Recognition of a bacterial acetyltransferase by a helical minibinder

An arginine on a strand supplies the only charge at the site considered here, a surface of a bacterial GNAT family N-acetyltransferase otherwise made largely of leucines and small or neutral polar residues. A 65-residue minibinder lies against it. All structures and changes in binding described here are computed, and none is measured.

Target sequence: MNPSIRTARLSDIPAIMALRLNVRENRLQDPGRITQACYLSYLTGRRRTWVAEDETQLLGFVCSDRDDARIWALFIAPESEGKGIGKALLQQAVDWLHAGGCHKLQLSTEPGTRAEGFYRHLGWQSLGLTEEGEVGFLLTSPSD

Starting binder: MEFTPEIVAKHEYNHKMSIELFDELVKNASKYTDEEQLDLLAKAIEFYDSDLAYLKAYRKWRRAQ

On the binder's first helix, F22 rests against target A37, L40 and S41, and L25 against target L10. On the second, L41 meets target L43 and T44, I45 meets target S41, Y48 covers target A37 and S41, and D49 forms a salt bridge with target R47. Each mutant is compared with the parent, the best design up to that point, and mutations always refer to the binder.

I45V shortens the isoleucine that lies on target S41. Predicted binding is on par with that of the parent, which is retained. The valine touches target S41 and T44, and binder V26 reaches target Q36. The extra carbon of isoleucine appears dispensable.

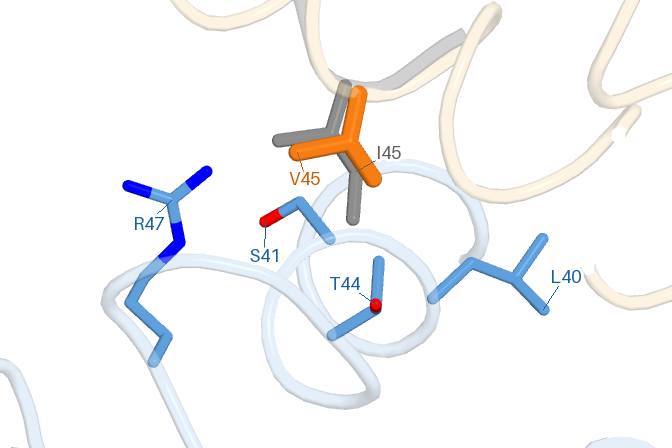
I45V beside target L40, S41, T44 and R47, with the old side chain gray, the new one orange and target residues blue. In every panel, a dashed line is a polar contact in that particular model; a bond that most other predictions lack is treated as absent in the text.

The next mutant combines I45V with F22M, which replaces the ring lying across target A37, L40 and S41. Engagement is predicted to be greatly enhanced, and this becomes the parent. M22 keeps target A37 and L40, while binder I19 gains target A37 and binder D23 hydrogen-bonds to target Q36. Since I45V alone changes little, methionine is the likely cause, perhaps because its flexible chain lets the helix settle where a rigid ring cannot.

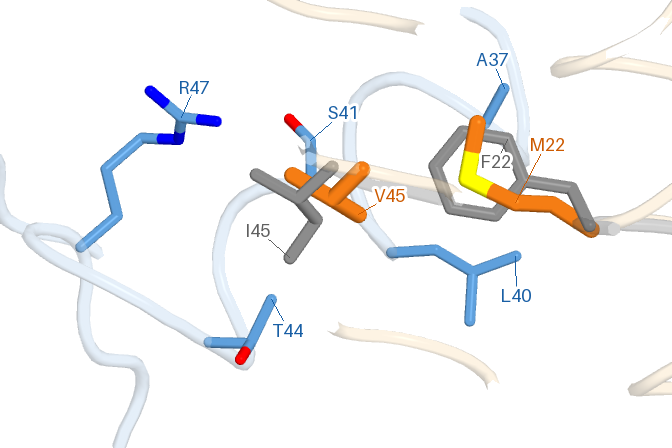
F22M and I45V with target A37, L40, S41, T44 and R47.

I19V trims a side chain that touches target A37. The prediction is no real change, and the parent stays. Valine makes the same contact, so the missing carbon probably contributes little.

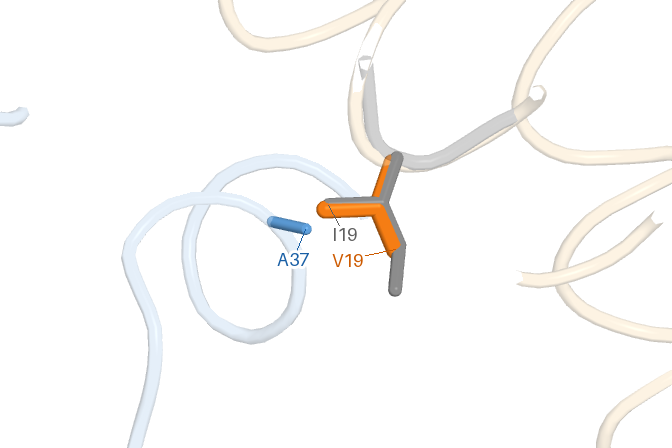
I19V beside target A37.

L38R puts a charge in place of a leucine that only grazes target L10 and L43. The mutant should bind about as the parent does, and is set aside. The arginine finds no lasting partner. Binder Q37 and L41 lose target L10, and L41 also loses target T44, but binder V26 picks up target L10, which may partly compensate.

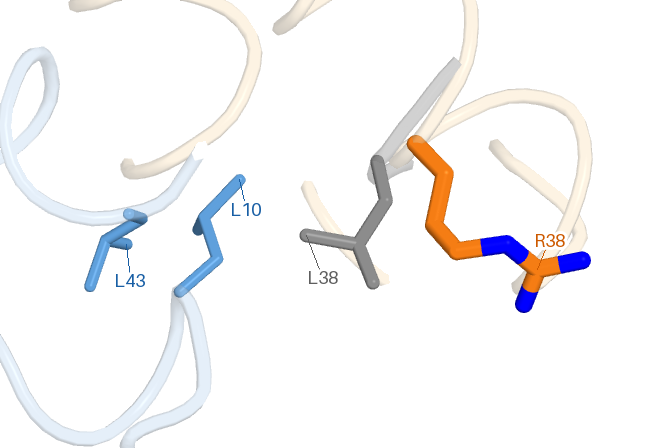
L38R near target L10 and L43.

A29L enlarges an alanine that has no regular contact with the target. Computed affinity moves upward, and the mutation is carried forward. L29 reaches target L10 and S11, and binder L38 now also packs against target L10. The gain plausibly comes from shielding more of that leucine from water.

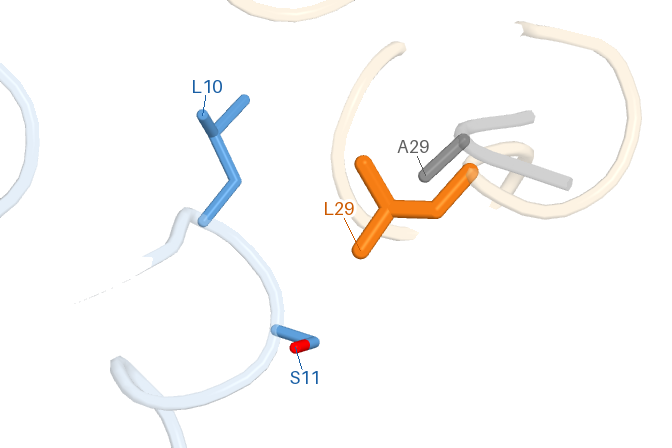
A29L with target L10 and S11.

D34E lengthens an acidic residue that makes no persistent target contact. The mutation is predicted to preserve affinity and is not kept. Glutamate lies against target R9 and forms a salt bridge with it, but an exposed ion pair often barely repays the cost of shedding water and ordering the side chains.

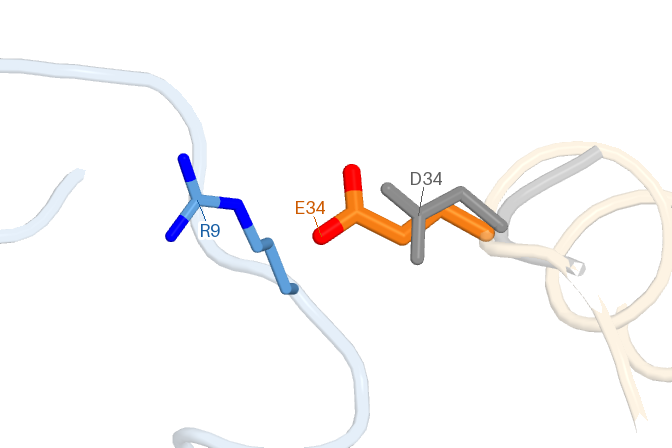
D34E beside target R9.

D34E is then paired with R59E, a charge reversal at another position lacking a stable target contact. Modelled binding again matches that of the parent, which stands. The bridge to target R9 reappears and E59 finds no partner, so the added negative charge seems to matter little.

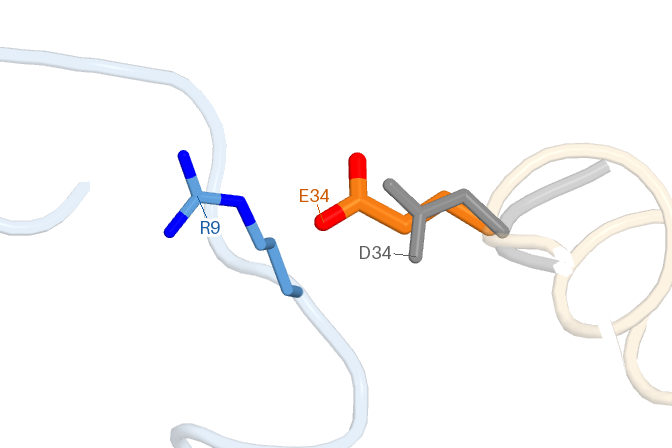
D34E beside target R9 in the double mutant.

L25A shortens a leucine on target L10, while D49F replaces the partner of target R47. Engagement is expected to be severely impaired, and the parent is retained. No reliable bound arrangement emerges. Lost nonpolar packing, the lost salt bridge or both could be responsible.

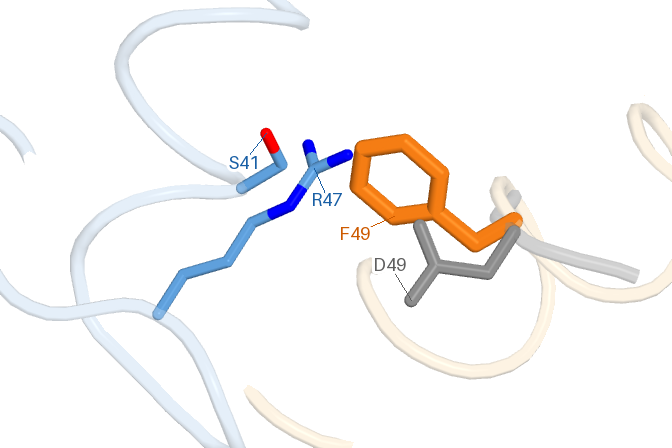
D49F with target S41 and R47.

L38D places an acid where leucine now touches target L10. The prediction is reduced binding, so the leucine stays. Aspartate holds no contact, and binder L25 also loses target L10. A short, charged group probably suits this nonpolar neighborhood poorly. The tolerated arginine has a longer, partly hydrocarbon chain, and replaced a leucine that was then scarcely engaged.

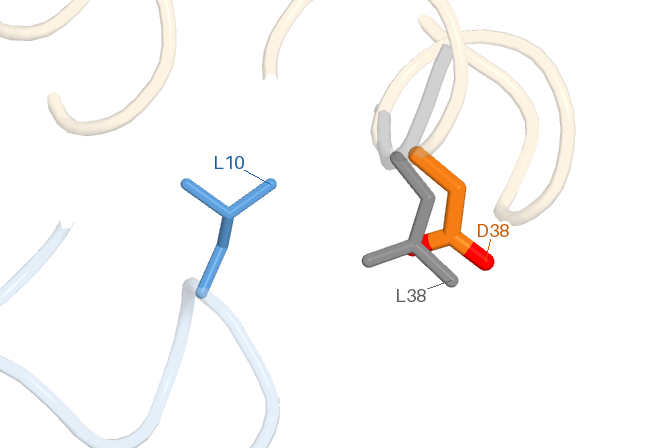
L38D near target L10.

V26H replaces a valine lying on target Q36 and L40, and A42G strips an alanine that just brushes target T44. The mutant should bind far less avidly than the parent, and is discarded. Histidine keeps both neighbors, adds target L10 and P14, and hydrogen-bonds to target Q36 and the backbone of target L10. G42 still brushes target T44. These contacts do not explain the loss, though burying a polar ring or loosening the helix with glycine might.

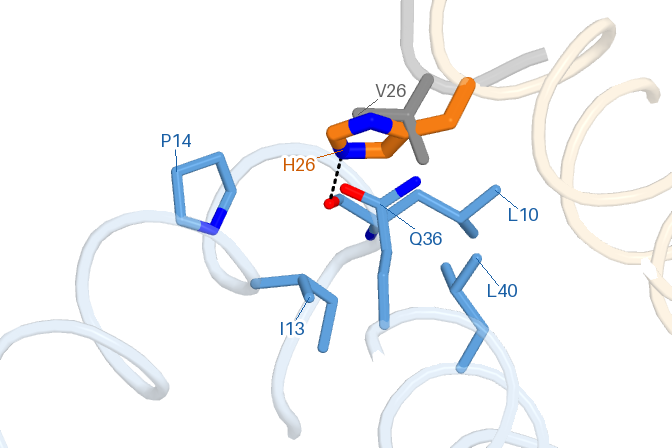
V26H among target L10, I13, P14, Q36 and L40.

V45T introduces a hydroxyl where valine meets target S41 and T44. Predicted affinity hardly moves, and valine is kept. Threonine makes the same contacts, although binder M22 loses target L40. Next to these hydroxyl-bearing target residues, a branched shape seems to matter more than polarity.

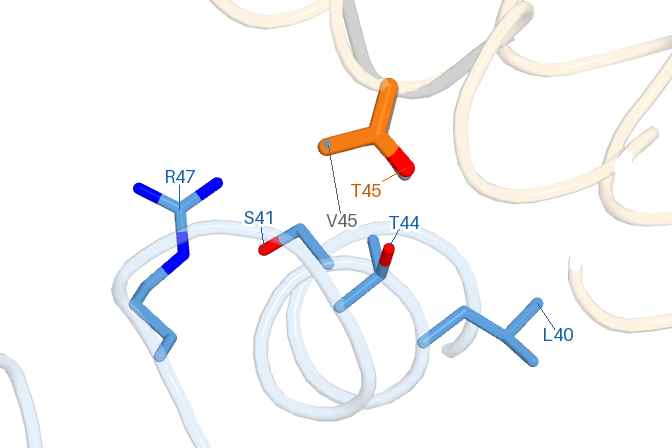
V45T with target L40, S41, T44 and R47.

V26A shrinks the valine on target Q36 and L40, and Q37Y enlarges a glutamine on target L10. The pair is predicted to lower affinity sharply and is not adopted. The complex cannot be modelled with confidence. A gap at position 26 or crowding at 37 is plausible, but the effects cannot be separated.

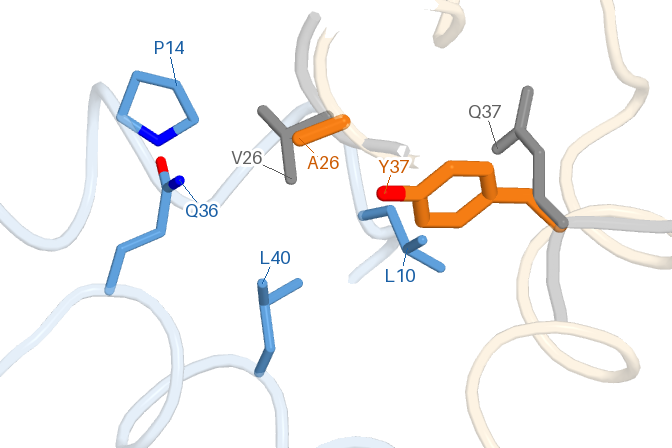
V26A and Q37Y, overlaid on the parent's pose, with target L10, P14, Q36 and L40.

D23F replaces the hydrogen-bond partner of target Q36, and is accompanied by A42G at the edge of target T44. Computed binding is level with that of the parent, which remains. Phenylalanine spreads over target R33, Q36, A37 and L40, while binder V26 loses target Q36, so new packing may offset what is given up. The tolerance of glycine here casts suspicion on histidine in the earlier V26H mutant, without proving the case.

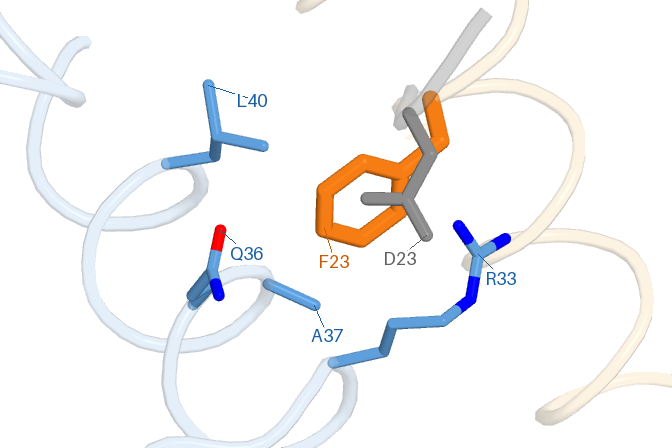
D23F with target R33, Q36, A37 and L40.

L38I reshapes a contact with target L10, and L41K puts a charge in place of the leucine between target L10, L40, L43 and T44. Engagement will likely be much weaker, and neither mutation is kept. No dependable binding mode is found. Burying lysine among leucines is the more obvious liability, though L38I may contribute.

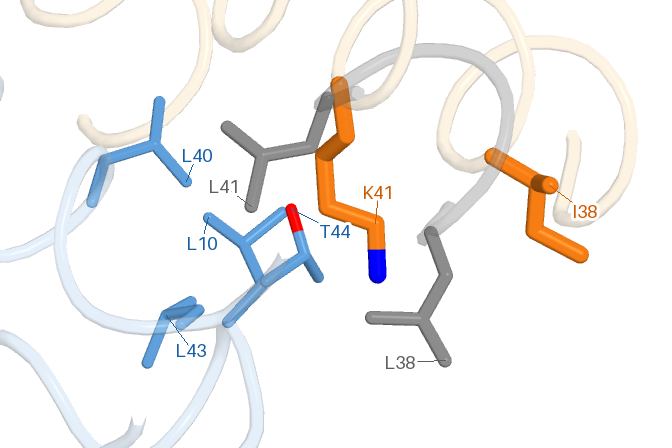
L38I and L41K with target L10, L40, L43 and T44.

M22A cuts back the methionine on target A37 and L40. The prediction is a loss of binding, and methionine stays. Alanine reaches only target A37. Binder V26 loses target L40, and binder Q37 and L38 lose target L10. New contacts with target P14, C38 and L40 apparently do not compensate. Taken with phenylalanine, this suggests that position 22 needs both reach and flexibility.

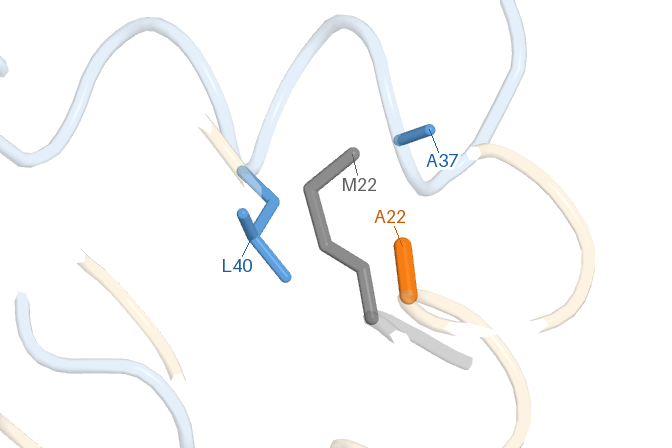
M22A beside target A37 and L40.

Q37R charges the residue beside target L10, and Y48L removes the ring over target A37 and S41. The mutant should bind much less avidly than the parent, and is rejected. Its placement on the target is uncertain. Either a charge against leucine or the loss of a broad, flat contact could account for this.

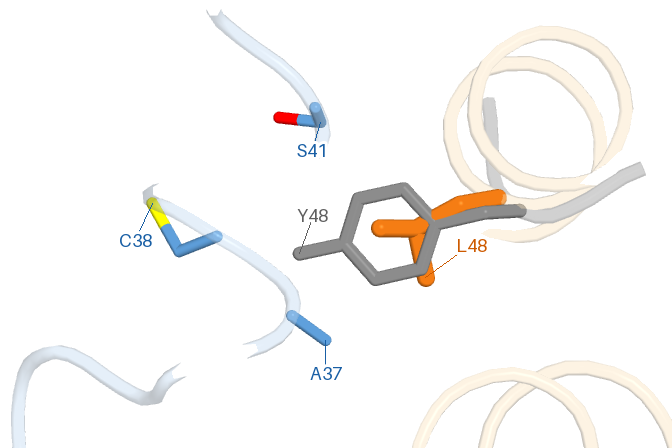
Y48L, overlaid on the parent's pose, with target A37, C38 and S41.

The best design overall carries F22M, A29L and I45V. It is predicted to bind far better than the starting binder, through a confidently modelled interface.

Final binder: MEFTPEIVAKHEYNHKMSIELMDELVKNLSKYTDEEQLDLLAKAVEFYDSDLAYLKAYRKWRRAQ

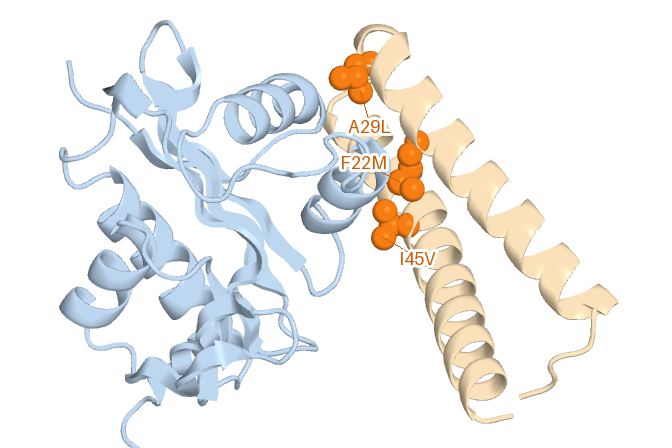
The final complex, with the target pale blue, the binder pale orange and side chains that differ from the start as orange spheres.

For this target, the predictions favor nonpolar cover of its L10 and L40. The clearest preferences in the binder are methionine at 22, over either phenylalanine or alanine, and leucine over alanine at 29. Binder L25, V26, Q37 and L41 surround the same leucines, while Y48 covers target A37 and S41 and D49 pairs with target R47. These are best retained, although the evidence comes only from double mutants. Binder positions 19 and 45 accept smaller branched residues, including threonine at 45. The predictions discourage aspartate at 38 and, less directly, lysine at 41 or histidine at 26. They show no net benefit from a salt bridge to target R9, and give no reason to add contacts merely for their number.